A helical minibinder against a DUF4926 domain

The starting design was a helical minibinder of 93 residues, set against a DUF4926 domain-containing protein from an Acidobacteriota bacterium. All structures and effects on binding described here were computed, not measured in a laboratory.

Target sequence: MQRYKVDENVVILAQFAHLYPSHTGVVIRFKPDPFRTTFNEYTIRFPDGSTADLFEFQLIDNISNDVK

Starting design: SMTPEEQAELERDYEEVEGKTFEWMQDVLSELGAQVKKGPKSEGELFRLVSGKAEEFYQKIARQYSNPQLLRDLKPLLKKIVKFLVPVLVAMQ

A model of the two together, with the target as the first chain:
């Protein structure tokens, strides 16, 4: 099951945020894990243009965009 | 083609090994995290240490679970986990 969509904004959990150039980024690729969906990865593009592959468990929804 | 019962057993094995994998990750961070706080280690040394622990874990799982697809799927996962754990440990020191 794919939790995050390509082009979706995501937030990196605070406990991992210091490992990356930004605490937020955009999903640009879904990388499913053949072992278990909990180990799915996403390629994230950060504001500085760099990318990294992150596990799904490192991410949460950017729900601030849905508040009305 | 597997029966529903065989599919359920295989799914149980994957779920069990998932749980063991998360426990293993926490154990590695606890053990090596304590070590790096006492004396910093190079990234290369941490990669070797974490990779060695991953190989030990893989062999333990391979002794307990015989399904070859599970083992084929687990090995590349452990490589991804090593790449994740090393920067975490570097940041802890």
């Amino acid at each position: 099951m794919q939790r995050y969509k390509v082009d979706e904004n995501v937030v990196i959990l605070a406990q991992f945020a210091h490992l990356y150039p930004s605490h937020t980024g955009v999903v640009i690729r879904f990388k499913p894990d053949p072992f278990r969906t909990t180990f799915n990865e996403y390629t994230i593009r950060f504001p500085d243009g760099s990318t990294a592959d992150l596990f799904e468990f490192q991410l949460i929804d950017n729900i601030s965009n849905d508040v009305k | 083609s597997m029966t529903p019962e065989e599919q359920a057993e295989l799914e149980r094995d994957y779920e069990e090994v998932e749980g063991k994998t998360f426990e293993w990750m926490q154990d590695v961070l606890s053990e090596l995290g304590a070590q790096v706080k006492k004396g910093p280690k190079s990234e290369g040394e941490l990669f070797r240490l974490v990779s060695g622990k991953a190989e030990e874990f893989y062999q333990k799982i391979a002794r307990q679970y015989s399904n070859p697809q599970l083992l084929r799927d687990l090995k590349p996962l452990l490589k991804k986990i090593v790449k994740f754990l090393v920067p975490v440990l570097v940041a802890m020191q």

The binder's first and third helices met a target loop bearing F35, R36, T38 and F39. On helix 1, Y14 lay against F35 and R36, V17 against F35, T21 against F39, and F22 against F39 and F57. Binder residues E11 and E18 formed salt bridges with R36, and E18 also hydrogen-bonded to T38. On helix 3, L70, D73, L74 and L77 gathered around the target's F35, while K80 paired with its D33 and E41. Further along, the binder's I81 touched F39 and F55, and its F84 rested among F16, F55, F57 and Q58. Each mutant was built from the current lead, initially this design, and compared with it.

What E11->Q/F84->S did, in essence, was to reduce predicted binding sharply. No reliable complex emerged. Glutamine removed a charge that had paired with the target's R36, and serine removed the ring from an aromatic cluster on the target. Either loss could have been responsible.

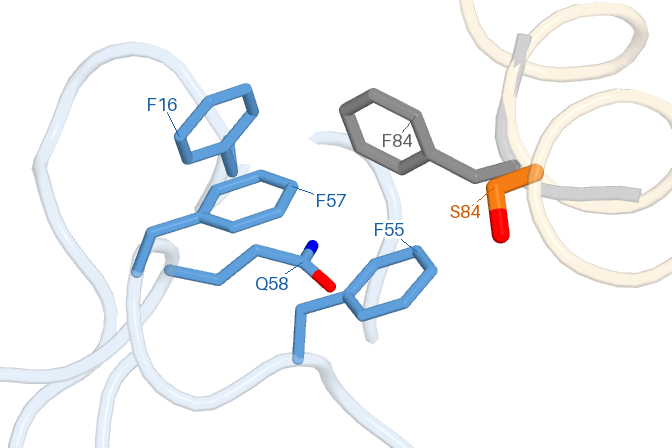
F84->S laid onto the earlier design's pose near target F16, F55, F57 and Q58, with the old side chain gray, the new one orange and target residues blue. The close-ups each come from a single predicted structure, whose polar contacts are dashed; the description keeps to bonds found in a majority of the models.

For Y14->R/A91->F, the model indicated essentially unaltered binding. Arginine lay against the target's F35 and R36 as tyrosine had, suggesting that a long side chain could stand in for the ring. On helix 3, A91 had only grazed the target's H18 and L19; phenylalanine made fuller contact with H18, without evident benefit. The lead was unchanged.

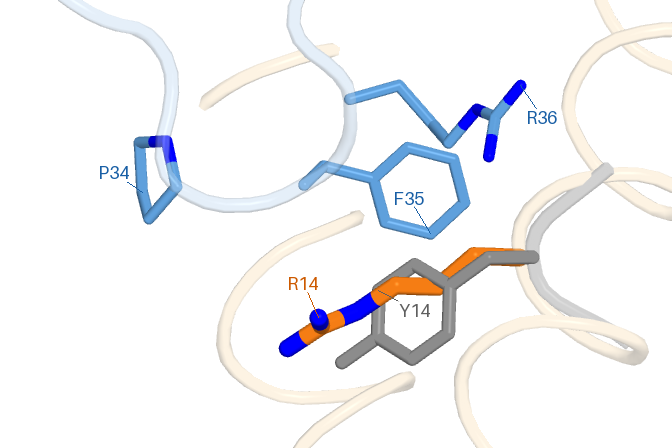
Y14->R beside target P34, F35 and R36.

The pair L70->R/L74->S greatly weakened predicted affinity, and the mutant could not be placed with confidence. Both leucines had bordered the target's F35. Exchanging them for a charged and a small polar residue probably deprived that ring of its nonpolar surroundings.

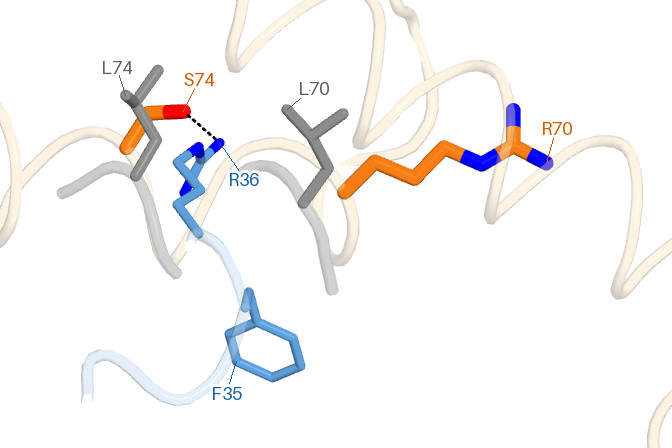
L74->S and L70->R beside target F35 and R36.

L77->M/F84->Y counted as a heavy loss for predicted binding, with no dependable arrangement to inspect. L77 had touched the target's F35 and F39, and F84 its aromatic cluster. A more flexible chain and an added hydroxyl are modest changes, and the former contacts did not explain so large an effect.

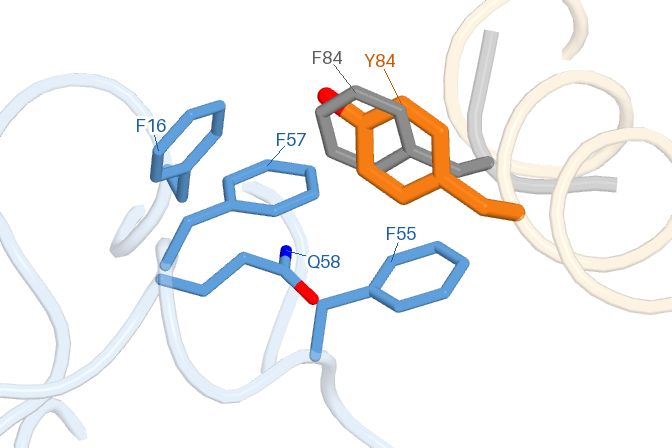
F84->Y among target F16, F55, F57 and Q58.

The effect of L70->D/L77->F was to lower predicted binding severely. The binding geometry was left uncertain. Aspartate put a charge where leucine had met the target's F35, while phenylalanine may have been too bulky for the space by F35 and F39.

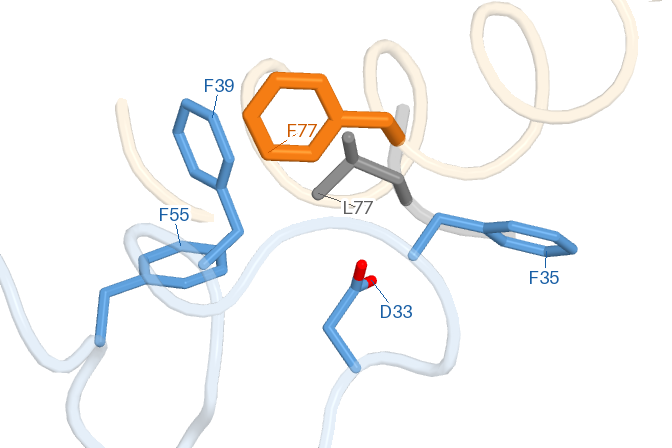
L77->F near target D33, F35, F39 and F55.

Modelling of E15->W/V17->F gave badly impaired binding and no trustworthy complex. On helix 1, E15 had just brushed the target's R36, and V17 had lain against its F35. Two large rings may have crowded the loop, although no structure could confirm this.

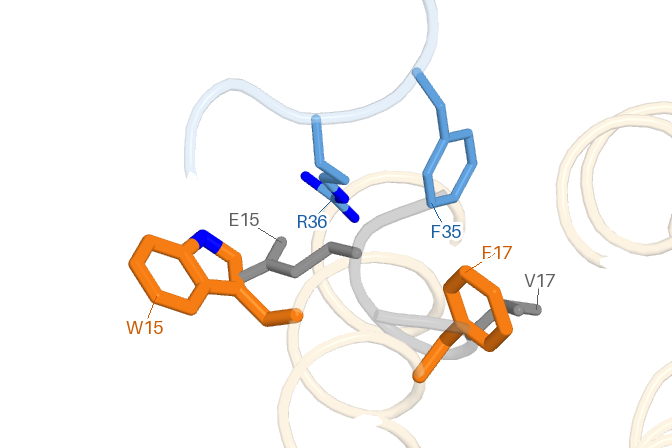
V17->F and E15->W near target F35 and R36.

E15->R/L70->F left predicted affinity about as it was, and the lead stood. Phenylalanine kept the leucine's contact with the target's F35, consistent with position 70 accepting a larger nonpolar group. Arginine brought a like charge close to the target's R36, with no net penalty apparent.

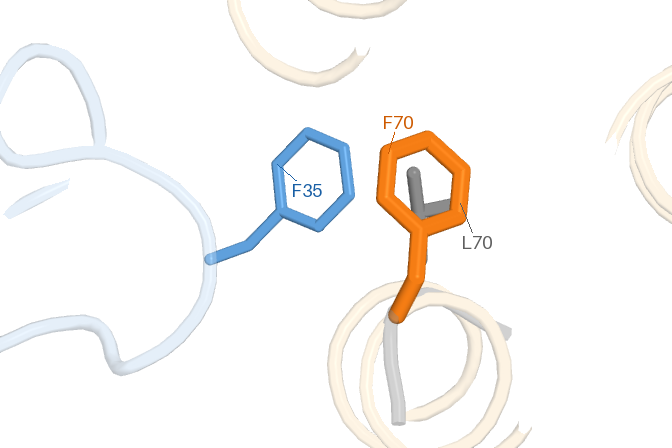
L70->F beside target F35.

T21->I/F22->N ranked as a gain for predicted binding and became the current lead. Threonine had touched only the target's F39, whereas isoleucine reached both F35 and F39. Asparagine gave up the contact with F57 and scarcely met F39. Replacing a hydroxyl with hydrocarbon beside two rings plausibly outweighed that loss, though neither substitution was tested alone.

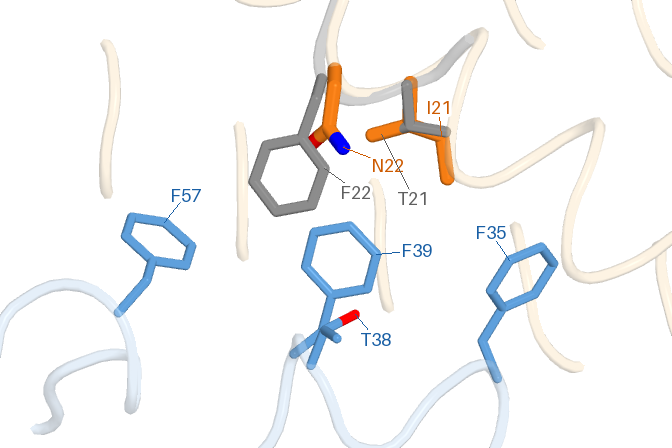
F22->N and T21->I with target F35, T38, F39 and F57.

What E18->I/I21->V did was to cut predicted binding drastically. I18 lay against the target's F35, R36 and F39, but could not reproduce the glutamate's salt bridge to R36 or hydrogen bond to T38. The shorter V21 made no lasting contact. Elsewhere, the binder's E15 paired with R36 and its M25 and I81 met F39, while K80 lost its bridge to E41 and I81 left F55. The new contacts evidently did not compensate.

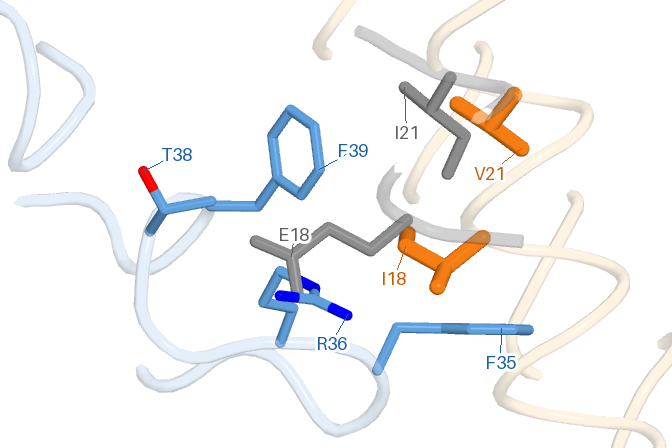
E18->I and I21->V with target F35, R36, T38 and F39.

For Y14->K/N22->F, the model returned improved binding, and this mutant became the current lead. Lysine kept the tyrosine's contacts with the target's F35 and R36 and added a hydrogen bond to the backbone of P34. The restored F22 lay against the target's T38, F39 and F57. The binder's E15 settled against R36 and its I81 against F39, although E18 lost its hydrogen bond to T38. Either the backbone bond or the recovered ring could have supplied the gain.

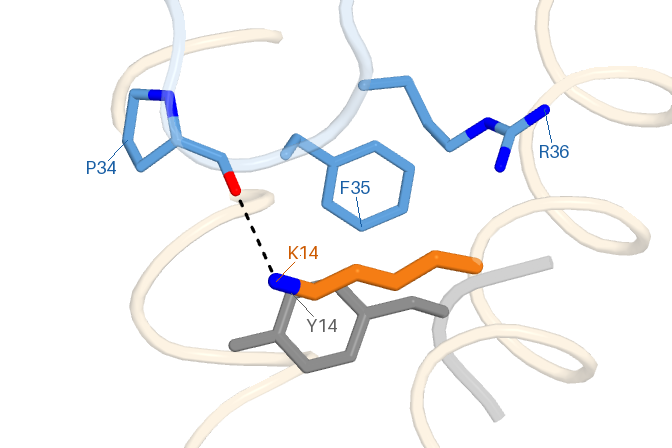
Y14->K beside target P34, F35 and R36.

E15->A/I81->V made little difference to predicted affinity and was not carried forward. Alanine only skimmed the target's R36, and valine left F39 and barely reached F55. The binder's K80 gained a hydrogen bond to the backbone of F39, while E18 lay less closely against R36. Some trimming at these two positions thus seemed tolerable.

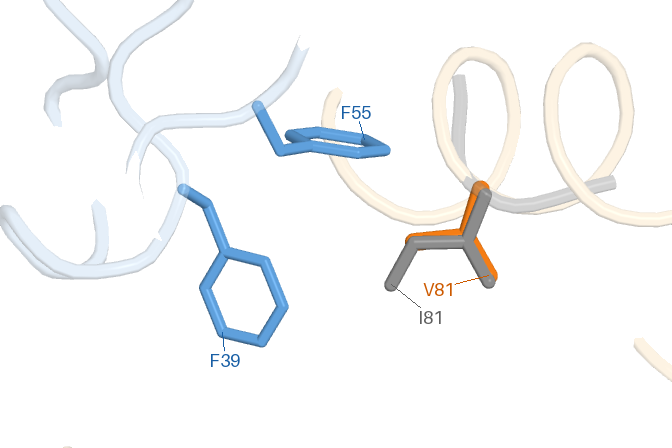
I81->V near target F39 and F55.

I21->E/A91->V amounted to a major setback for predicted binding, with no credible placement on the target. Glutamate introduced a charge where isoleucine had met the target's F35 and F39, and burying a carboxylate is costly. This seemed the likelier cause, since A91 had been marginal to the interface.

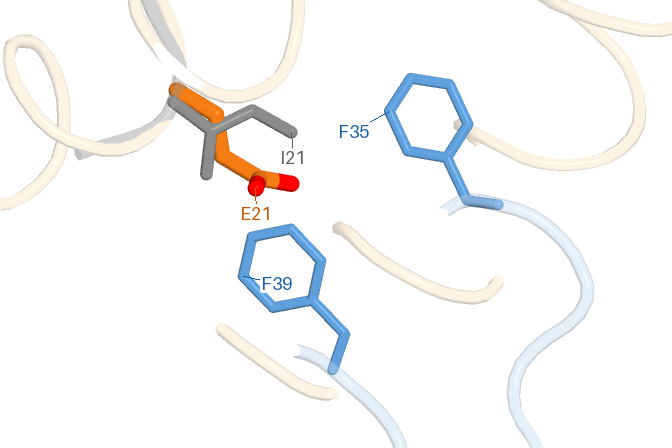
I21->E laid onto the earlier design's pose beside target F35 and F39.

The effect of L77->D/P87->D was to reduce predicted binding. D77 still touched the target's F39, but lost F35 and sat near the target's D33, suggesting both poorer packing and charge repulsion. D87, like the proline before it on helix 3, only brushed the target's L19.

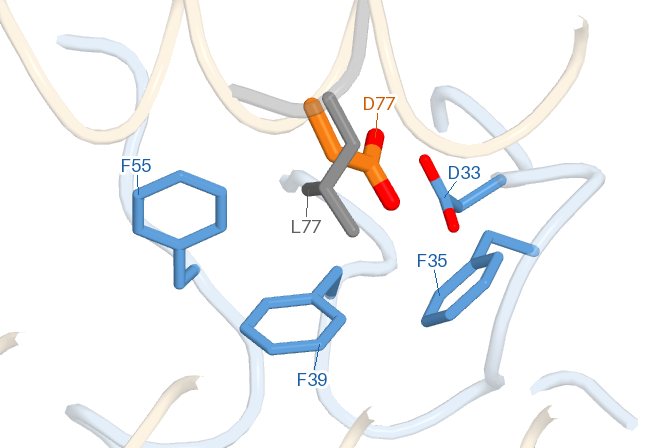
L77->D near target D33, F35, F39 and F55.

Modelling of L77->M/F84->R showed greatly impaired binding. Methionine preserved the contacts with the target's F35 and F39. Arginine kept F55 but abandoned F16, F57 and Q58, instead lying along D53 and L54, with a salt bridge to E41 and a hydrogen bond to the D53 backbone. The binder's E18 regained its bond to T38. Polar gains apparently could not replace a ring in the cluster, although methionine, present in two poor mutants, may have shared the blame.

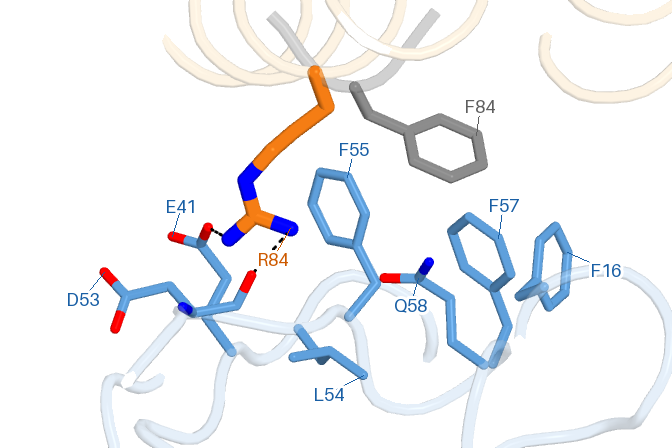
F84->R with target F16, E41, D53, L54, F55, F57 and Q58.

E18->D/F22->Y weakened predicted affinity markedly. Aspartate kept the salt bridge to the target's R36 and hydrogen-bonded to T38, but no longer lay against T38 or F39. Tyrosine retained F39 and F57 while losing T38. Charge alone therefore seemed insufficient; the glutamate's reach may have mattered, or the added hydroxyl may have fitted poorly.

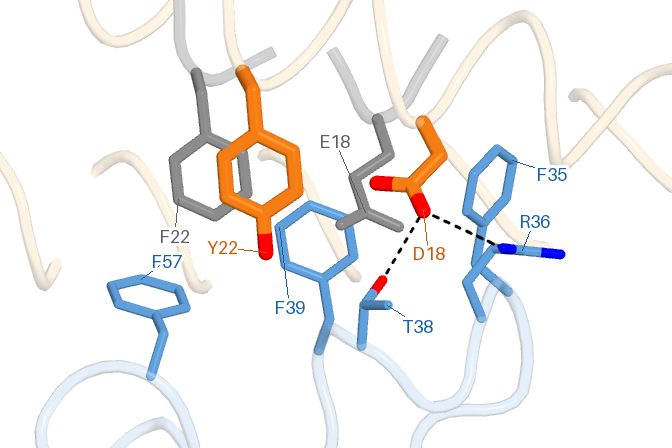
E18->D and F22->Y with target F35, R36, T38, F39 and F57.

E18->R/L70->I counted as a severe loss for predicted binding, and no convincing complex formed in the model. Arginine reversed the charge facing the target's R36, presumably turning attraction into repulsion. Isoleucine changed the shape of a side chain bordering the target's F35 while keeping it nonpolar.

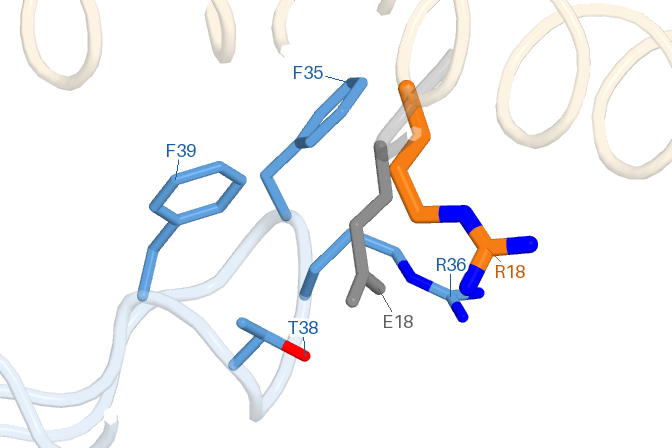
E18->R near target F35, R36, T38 and F39.

What E18->T/L70->I did was to lower predicted binding, though less steeply. Threonine touched only the target's F39, forfeiting R36 and T38, while I70 still met F35. Because this mutant and the preceding one differed only at position 18, the comparison showed that a small neutral residue was less damaging there than arginine.

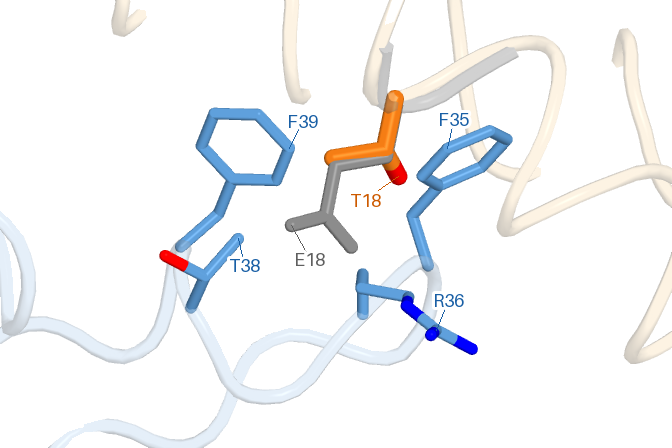
E18->T near target F35, R36, T38 and F39.

For E18->K/F22->W, the model gave much poorer binding. Lysine lay against the target's R36 and F39 without the salt bridge, and tryptophan kept T38 and F57 but lost F39. The binder's E15 traded its packing against R36 for a salt bridge, and E11 gained a backbone hydrogen bond with that residue. These adjustments apparently could not offset a reversed charge and a larger ring.

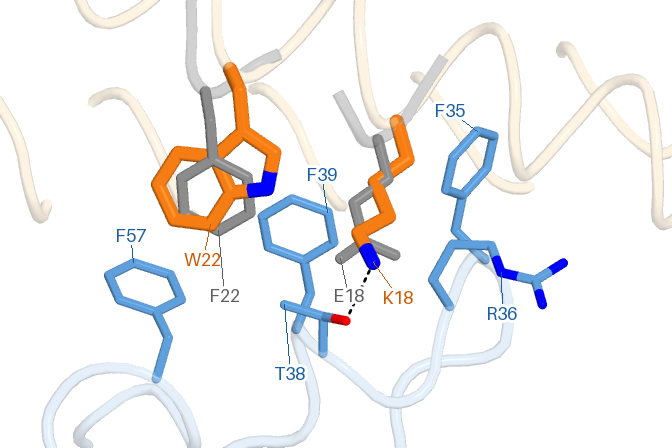
E18->K and F22->W with target F35, R36, T38, F39 and F57.

I81->A/F84->Y weakened predicted affinity. Alanine lost the target's F39 and hardly reached F55, while tyrosine kept the phenylalanine's contacts with F16, F55, F57 and Q58. The binder's E18 and K80 gained hydrogen bonds to T38 and the F39 backbone, respectively. A gap at position 81 was a plausible cause, but tyrosine had also appeared in an earlier poor mutant and could not be cleared.

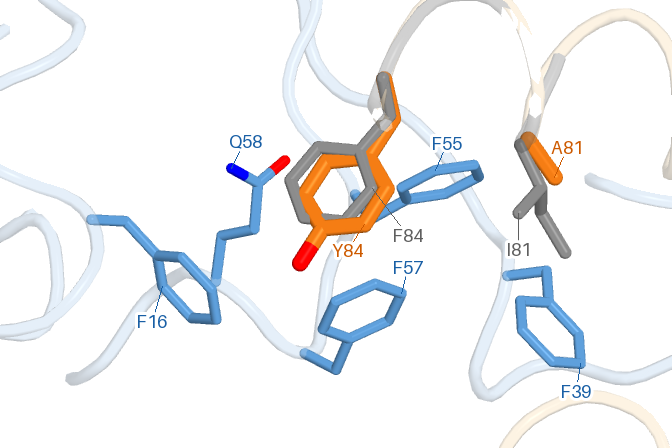
F84->Y and I81->A with target F16, F39, F55, F57 and Q58.

The best design overall was the lead produced by Y14->K/N22->F. It differed from the start only by Y14->K/T21->I, and was predicted to bind better, through a confidently modelled interface.

Final design: SMTPEEQAELERDKEEVEGKIFEWMQDVLSELGAQVKKGPKSEGELFRLVSGKAEEFYQKIARQYSNPQLLRDLKPLLKKIVKFLVPVLVAMQ

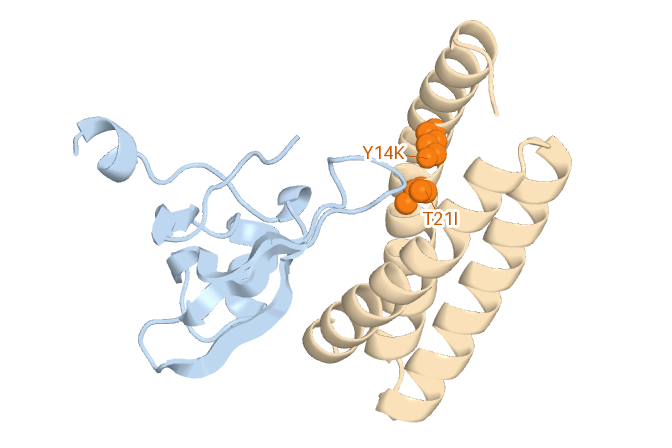
The whole final complex, with the target pale blue, the binder pale orange and the side chains that differ from the start as orange spheres.

The predictions favored a binder that surrounded the target's F35 and F39 with well-fitted nonpolar side chains: V17 and I21 from helix 1, and L70, L74, L77 and I81 from helix 3. Phenylalanine was tolerated at binder position 70 and valine at 81. Phenylalanine was preferred at 22, beside the target's F39 and F57, and at 84, among its F16, F55 and F57. Around this core, the favored design placed glutamate at 18 to pair with the target's R36, lysine at 80 to pair with D33 and E41, and lysine at 14 to reach the P34 backbone.

Every mutant that replaced the binder's E18, L77 or F84 fared worse, even when the replacement was conservative. The predictions also argued against charged or small polar residues in the nonpolar core, a positive charge at 18, and added bulk at 17 or 22. Because substitutions always came in pairs, these preferences remained inferences, but they pointed toward close packing on the target's aromatic rings, with complementary charges at the margins.